# Tuning a minibinder against a Runella peptidase C39 protein

The target is a peptidase C39 domain-containing protein from Runella.

Target sequence: MNFSDSEKNAYFAIKNTLKFSKVKVDDNTLKKILINHPEFPTLACFKDVFNAFNVDILPTKININTISKLGLPLIAHIEDFDGGFFIVITKINNGIVTYYINKECIRESFYDFLKKWHGIVCIIFTNEELRNNNFFIKIIIQTVVKLKNNLFF

Starting binder: SLEKYLEYLKNVLKALLEEDSVVLVKVIKGDKVKQFKLEPKGSKEERDKAVDEAIKEIKKYIEEVKS

Computed backbone of the complex, before any changes:
Amino acid sequence: MNFSDSEKNAYFAIKNTLKFSKVKVDDNTLKKILINHPEFPTLACFKDVFNAFNVDILPTKININTISKLGLPLIAHIEDFDGGFFIVITKINNGIVTYYINKECIRESFYDFLKKWHGIVCIIFTNEELRNNNFFIKIIIQTVVKLKNNLFF
Amino acid sequence: SLEKYLEYLKNVLKALLEEDSVVLVKVIKGDKVKQFKLEPKGSKEERDKAVDEAIKEIKKYIEEVKS
Repeated sequence: MNFSDSEKNAYFAIKNTLKFSKVKVDDNTLKKILINHPEFPTLACFKDVFNAFNVDILPTKININTISKLGLPLIAHIEDFDGGFFIVITKINNGIVTYYINKECIRESFYDFLKKWHGIVCIIFTNEELRNNNFFIKIIIQTVVKLKNNLFF
Repeated sequence: SLEKYLEYLKNVLKALLEEDSVVLVKVIKGDKVKQFKLEPKGSKEERDKAVDEAIKEIKKYIEEVKS
């Protein structure tokens, strides 16, 4: 399978998120779901794709001061002058942000990170703790108002 | 653990209310659905208290339906 640059970026964002969320995934299955989704490689496909692996997401904007209080991993969207990338944040510690862009692990200061990140994230909900106890309980979080930014819709 | 997941949820709910979002939390087991609504009103202290109370009620409901 030969993905374009944007398709590789979306694929690795989802794959890394599942990996760091400890959700075991057959890679061929993931690739088949992605190539058959009419909105791949845009953010619009992410919810459906994660749902196929019993993971939910909530795309939202957060206050930059809040990110360190949230659990990880998080998907974020960063922009430089020429384009945007989905990334997966895996650690925030001592003013250093660790994230994956495609296959590459980047460590940089929060100050430098904030130059290209404007608060857009996908919050990840695995519900694994509820399923592991045979409760068969789901917790779904929805916002009543639409996202203020239209970066991915 | 359940306690870890609820702590994560608490932090998410506080962050969403800080962005002035109205938040619905649905707890579902089979045909049973209980919904909790959080509104971004009042002071930060009032919002945080509302979140803490909602987490307590969510935990209570989970304990009721898991048995």

Every structure and binding outcome here comes from computation rather than experiment.

## Round 1

Q: Do Tyr8 to Leu and Glu18 to Tyr make a stronger binder than the starting design?

A: No, it is predicted to be weaker, so both are dropped. In the binder's first helix, Leu8 still touches target Phe125 but cannot reproduce tyrosine's hydrogen bond to the Ile124 backbone. Position 18 loses its hydrogen bond to target Thr66. Either loss could matter.

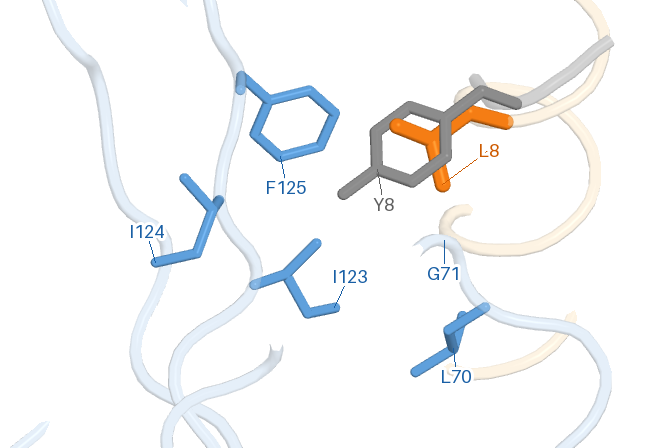
Tyr8 to Leu, with the old side chain gray, the new one orange and target residues, including Ile124 and Phe125, blue. Each close-up shows one of several predicted models, with close polar atoms joined by dashes; the text counts only contacts that most of the models share.

## Round 2

Q: If built, would a variant with Tyr5 to Gln and Glu19 to Leu beat the starting design?

A: Probably not; it is predicted to fall far short. Tyr5 had hydrogen-bonded to target Asn127 and rested against Ile139, while Glu19 bonded to the target's Asn63 backbone. The variant cannot be placed reliably, so its contacts are unknown.

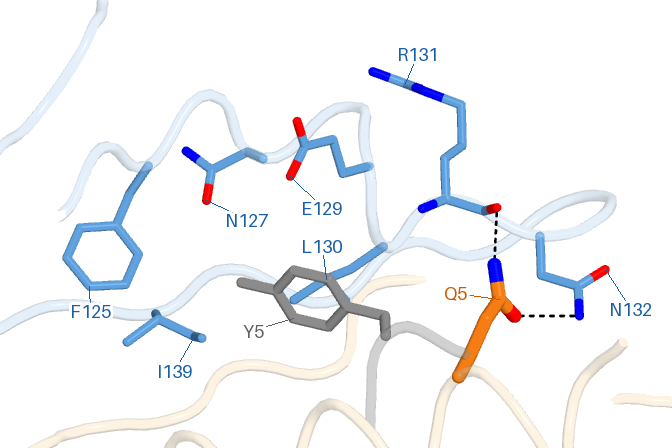
Tyr5 to Gln, with target Asn127, Glu129 and Ile139.

## Round 3

Q: Would Tyr8 to Lys and Val65 to Asn be expected to raise or lower binding?

A: Raise it, most likely, and both carry forward. Lysine's long chain and amino tip preserve the packing against target Phe125 and the bond to the Ile124 backbone. In the second helix, Asn65 gives up valine's contact with target Ile137. Binder Tyr5 and Leu9 now also reach target Phe125, which may explain the gain.

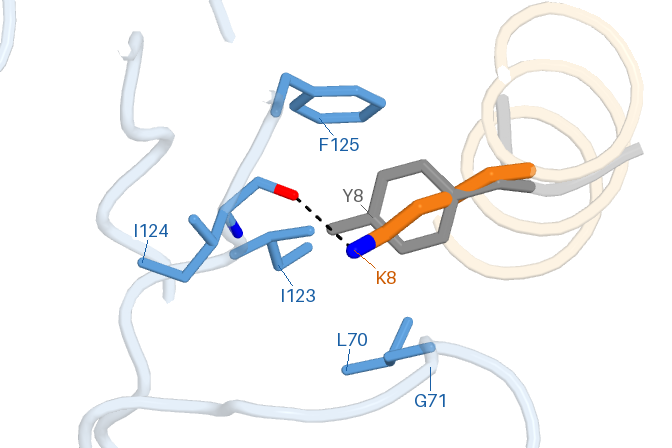
Tyr8 to Lys, with target Ile124 and Phe125.

## Round 4

Q: Is a variant with Val27 to Gln and Ile62 to Leu stronger than the best design so far?

A: No, it is modelled as weaker. On the binder's strand, Gln27 still meets target Ile139, and second-helix Leu62 adds target Phe135. However, binder positions 5, 8 and 9 all lose target Phe125, a plausible cause.

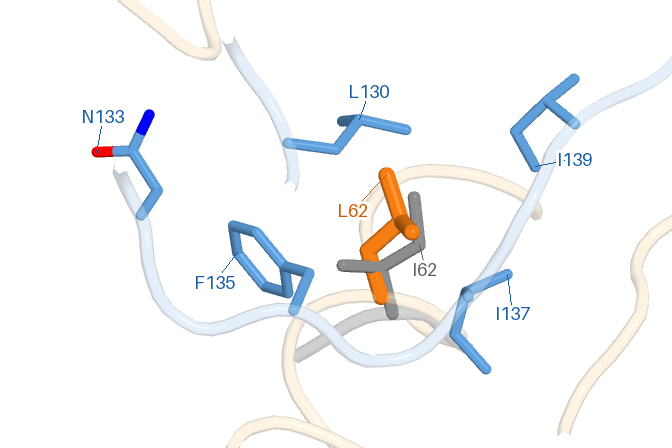
Binder Ile62 to Leu, with target Phe135 and Ile137.

## Round 5

Q: Would a design with Leu9 to Val and Lys66 to Glu beat the best design so far?

A: Probably not; they are predicted to be about even. The shorter Val9 keeps target Ile141 but loses Phe125, apparently at little cost. Near the binder's end, Lys66 only grazed the target, and Glu66 makes no lasting contact.

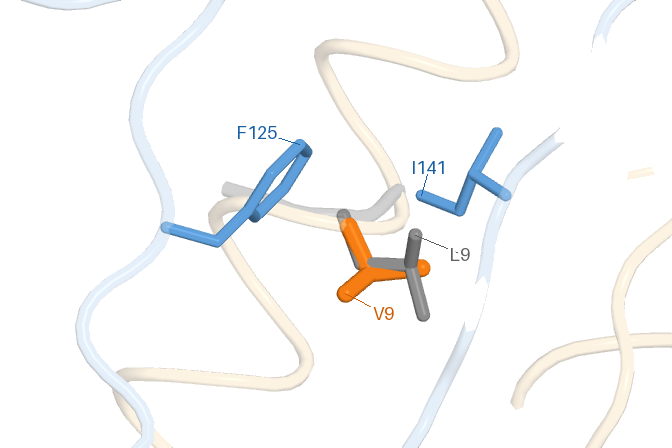
Leu9 to Val, with target Phe125 and Ile141.

## Round 6

Q: Should Leu24 to Met and Lys66 to Arg raise or lower binding?

A: Neither; predicted binding is about unchanged. Met24 keeps leucine's packing against target Val144 and its backbone pairing with Gln142, which needs no particular side chain. Arg66 reaches target Phe135 without evident benefit.

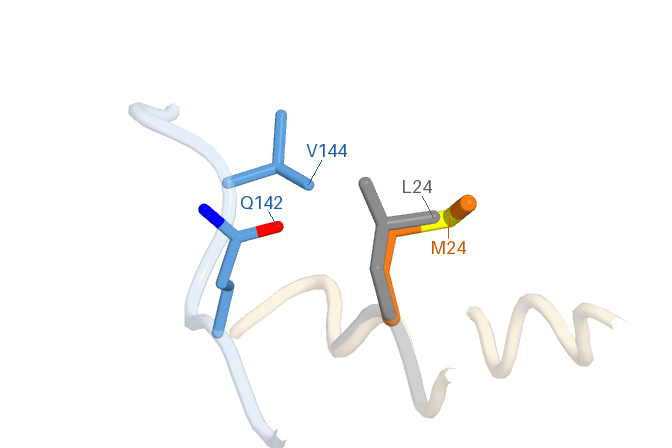
Leu24 to Met, with target Gln142 and Val144.

## Round 7

Q: Do Lys8 to Trp and Val25 to Tyr make a stronger binder?

A: No, a far weaker one is predicted. Lys8 had bonded to the target's Ile124 backbone, while Val25 skimmed target Ile139 and Ile140. Two bulky rings may not fit, but no dependable arrangement emerges to show why.

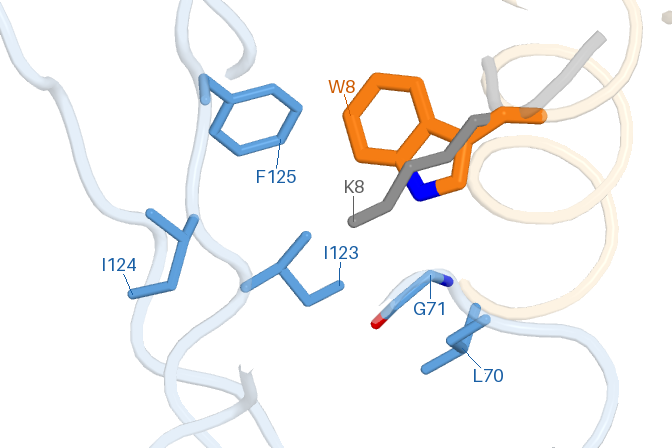
Lys8 to Trp, with target Ile124 and Phe125.

## Round 8

Q: Would a variant with Leu24 to Ile and Lys26 to Glu outdo the best design so far?

A: Most likely yes, by prediction, and both substitutions carry forward. The binder's strand slides two residues along the target: position 24 pairs with the backbone of target Ile140 instead of Gln142, and position 26 with Lys138 instead of Ile140. Both new side chains lean on Ile140. Isoleucine favors strands, and glutamate may suit the positive Lys138, but neither substitution is tested alone.

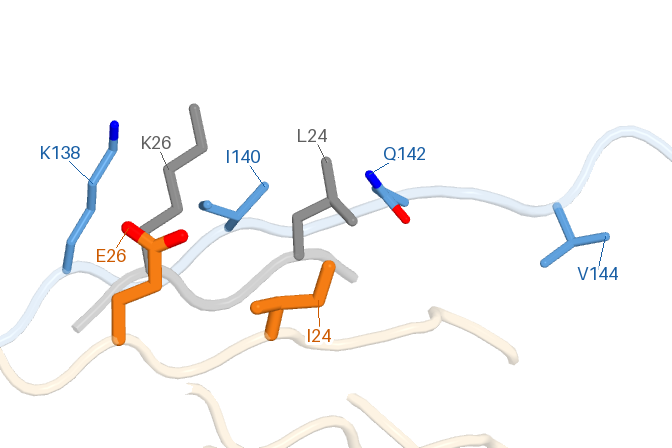
Leu24 to Ile and Lys26 to Glu, with target Lys138, Ile140, Gln142 and Val144.

## Round 9

Q: Is the binder stronger with Glu19 to Asp and Val22 to Leu?

A: No, it is computed to be equivalent. The shorter Asp19 keeps the bond to the target's Asn63 backbone but loses target Ile62 and Thr66. Leu22 retains backbone pairing with target Gln142 and adds packing there, perhaps compensating.

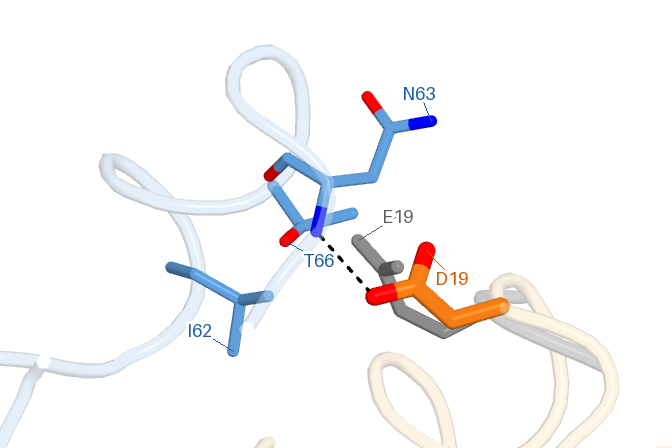
Glu19 to Asp, with target Ile62, Asn63 and Thr66.

## Round 10

Q: Would Val25 to Glu and Glu26 to Phe raise or lower predicted binding?

A: Lower it, and sharply. The binder sits differently: position 26 loses target Lys138 and Ile140, while the formerly peripheral position 25 pairs with target Pro59. Disrupted strand pairing is the likely cost.

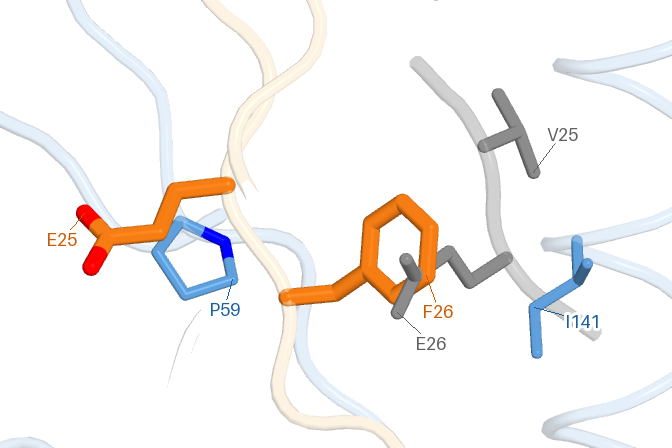
Val25 to Glu and Glu26 to Phe, with target Pro59 and Ile141 and the old binder overlaid on the new pose.

## Round 11

Q: If built, would a variant with Glu19 to Leu and Lys29 to Ser beat the best design so far?

A: Probably not; a tie is predicted. Leu19 stays against target Ile62 and Asn63 without glutamate's hydrogen bonds. Ser29 keeps target Phe135 but loses a bond to the Asn133 backbone. These bonds appear dispensable here.

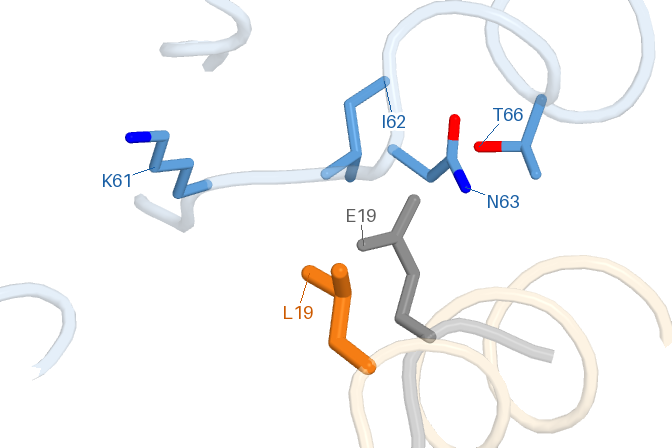
Glu19 to Leu, with target Ile62, Asn63 and Thr66.

## Round 12

Q: Are Glu19 to Ser and Lys66 to Gln expected to raise or lower binding?

A: Neither, most likely. Even small Ser19 touches target Ile62 and bonds to the Asn63 backbone, while binder Ala15 and Glu18 take over packing against target Thr66. Position 66 of the binder remains marginal.

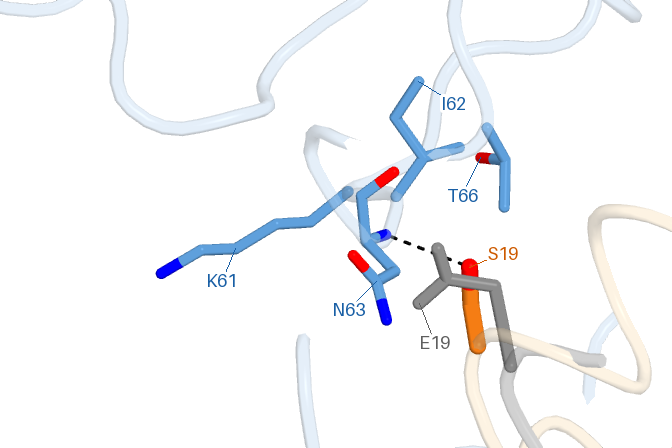
Glu19 to Ser, with target Ile62, Asn63 and Thr66.

## Round 13

Q: Do Ile24 to Pro and Val27 to Ala make a stronger binder?

A: No, it is predicted to be equivalent. Proline lacks a backbone NH, yet Pro24 still pairs with target Ile140, presumably through its carbonyl, and packs there too. The smaller Ala27 loses target Phe135.

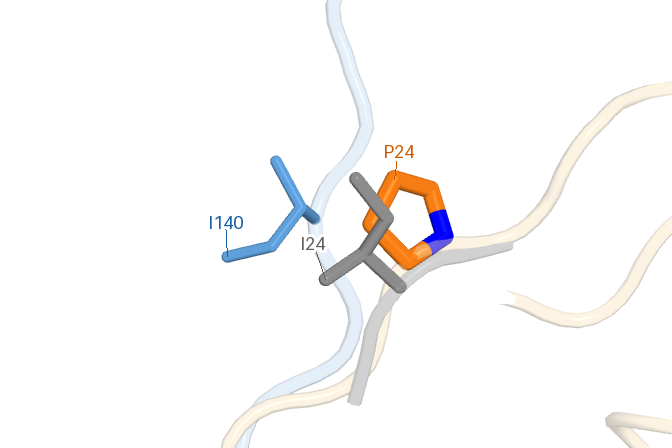
Ile24 to Pro, with target Ile140 and the old binder overlaid on the new pose.

## Round 14

Q: Would a design with Leu2 to Phe and Ser21 to Pro beat the best design so far?

A: Probably not; the two are modelled as even. Phe2 adds packing against target Glu129 and Leu130, and loop residue Pro21 settles against target Ile141. Contacts lost at binder Glu19 and Ile24 may offset these additions.

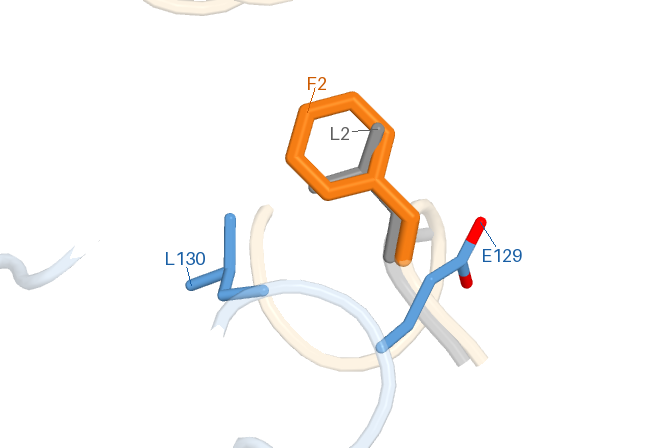
Leu2 to Phe, with target Glu129 and Leu130.

## Round 15

Q: Should Tyr5 to His and Ile62 to Leu raise or lower binding?

A: Lower it, by a large predicted margin. His5 keeps tyrosine's target partners, Phe125, Leu130 and Ile137, though a smaller, more polar ring may suit them less. Leu62 keeps target Phe135 but loses Leu130, and binder Leu9 leaves target Phe125. The contacts don't fully explain so steep a drop.

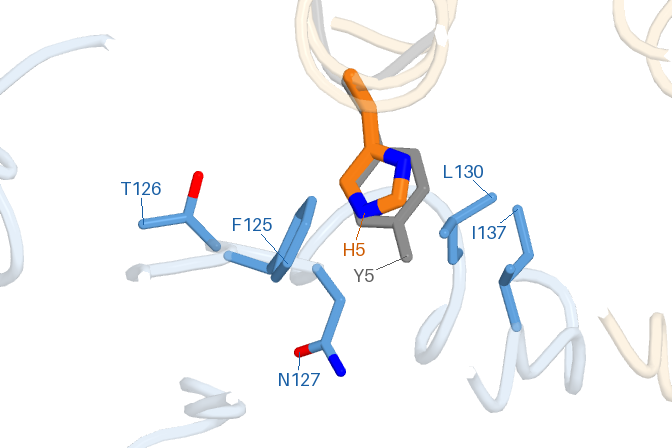
Tyr5 to His, with target Phe125, Leu130 and Ile137.

## Round 16

Q: Is the binder stronger with Ser21 to Asn and Lys66 to Arg?

A: No, predicted binding is about the same. Asn21 meets target Ile141 and hydrogen-bonds to Thr143, both of which serine only brushed. Such a bond may simply replace one to water. Arg66 stays peripheral.

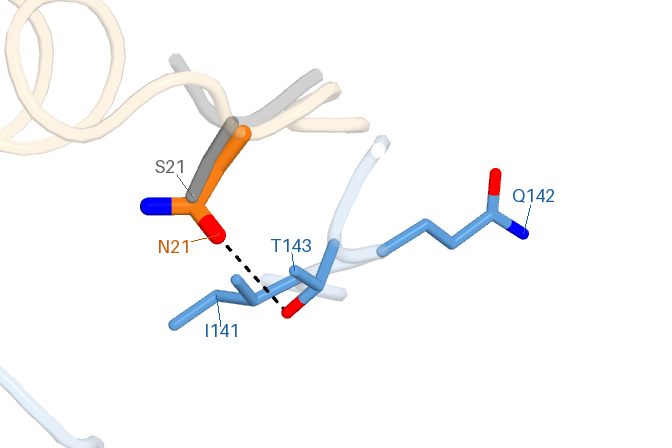
Ser21 to Asn, with target Ile141 and Thr143.

## Round 17

Q: Would a variant with Tyr5 to Leu and Glu26 to Leu outdo the best design so far?

A: Probably not; it is predicted to fall short. Leu5 keeps target Phe125 and Leu130 but misses Ile137. Leu26 retains its backbone pairing, but it and binder Ile24 stop packing against target Ile140. Thinner hydrophobic coverage or the lost negative charge could be responsible.

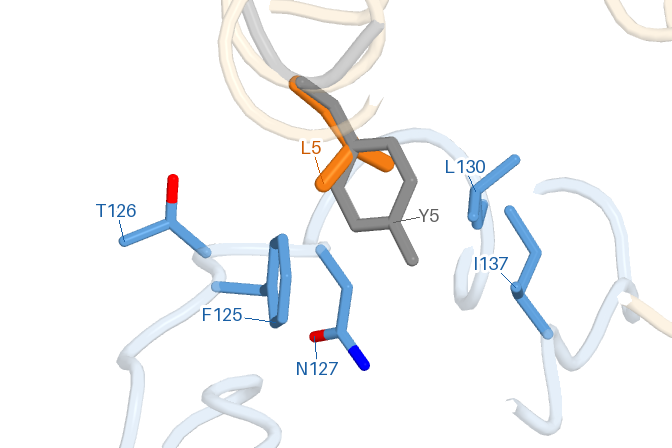
Tyr5 to Leu, with target Phe125, Leu130 and Ile137.

## Round 18

Q: Would Val12 to Tyr and Ile28 to Met be expected to raise or lower binding?

A: Neither; it would likely stay level. Tyr12 keeps target Ile123 and Phe125 and extends to Leu58. Met28 stays paired with target Phe136 and adds Lys138. Losses elsewhere, including Glu18's salt bridge to target Lys69, may cancel any gain.

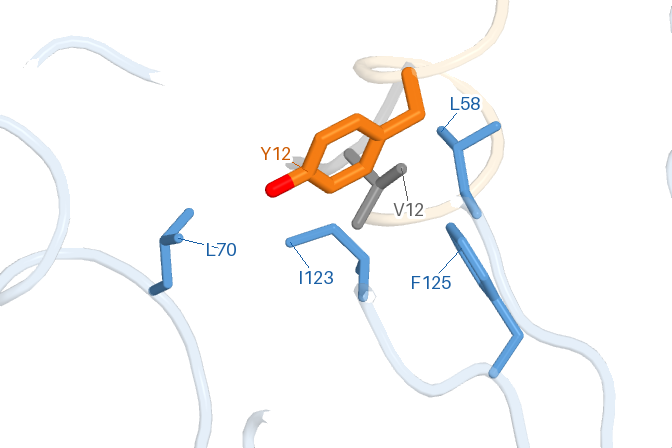
Val12 to Tyr, with target Leu58, Ile123 and Phe125.

## What this target wants

The best design comes from round 8 and carries Tyr8 to Lys, Leu24 to Ile, Lys26 to Glu and Val65 to Asn. It is predicted to bind far better than the start, with a confidently modelled interface.

Final binder: SLEKYLEKLKNVLKALLEEDSVVIVEVIKGDKVKQFKLEPKGSKEERDKAVDEAIKEIKKYIEENKS

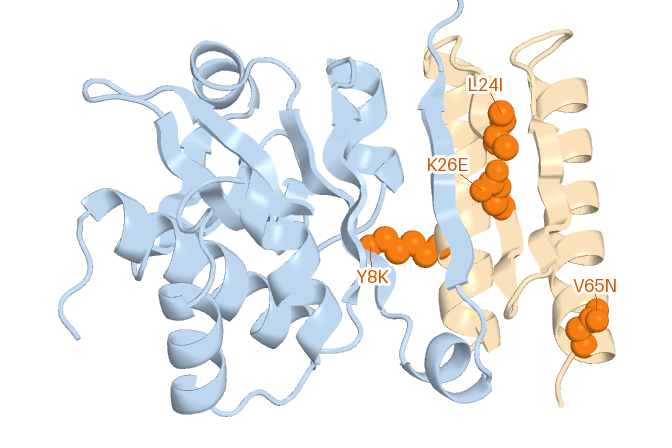
The final complex, with the target pale blue, the binder pale orange and side chains that differ from the start as orange spheres.

The predictions favor hydrophobic coverage around target Phe125, supplied by binder Tyr5, Leu9 and Val12. Position 8 seems to suit a side chain such as lysine, which both packs there and bonds to the target's Ile124 backbone. In the second helix, binder Tyr61, Ile62 and Asn65 rest against target Phe135.

They also favor a paired strand, with binder positions 22, 24, 26 and 28 bonded to the backbones of target Gln142, Ile140, Lys138 and Phe136. Different hydrophobic side chains serve at 22, 24 and 28, while the best variants have glutamate at 26. Binder positions 19, 21 and 66 appear tolerant, and extra contacts alone often bring no predicted gain.

Because substitutions come in pairs, the warnings are tentative. Predicted binding falls in every variant that replaces binder Tyr5, puts leucine at 62, puts leucine or tryptophan at 8, or swaps Val25 for tyrosine or glutamate. The predictions favor keeping tyrosine at 5, lysine at 8, a compact valine at 25 and isoleucine at 62.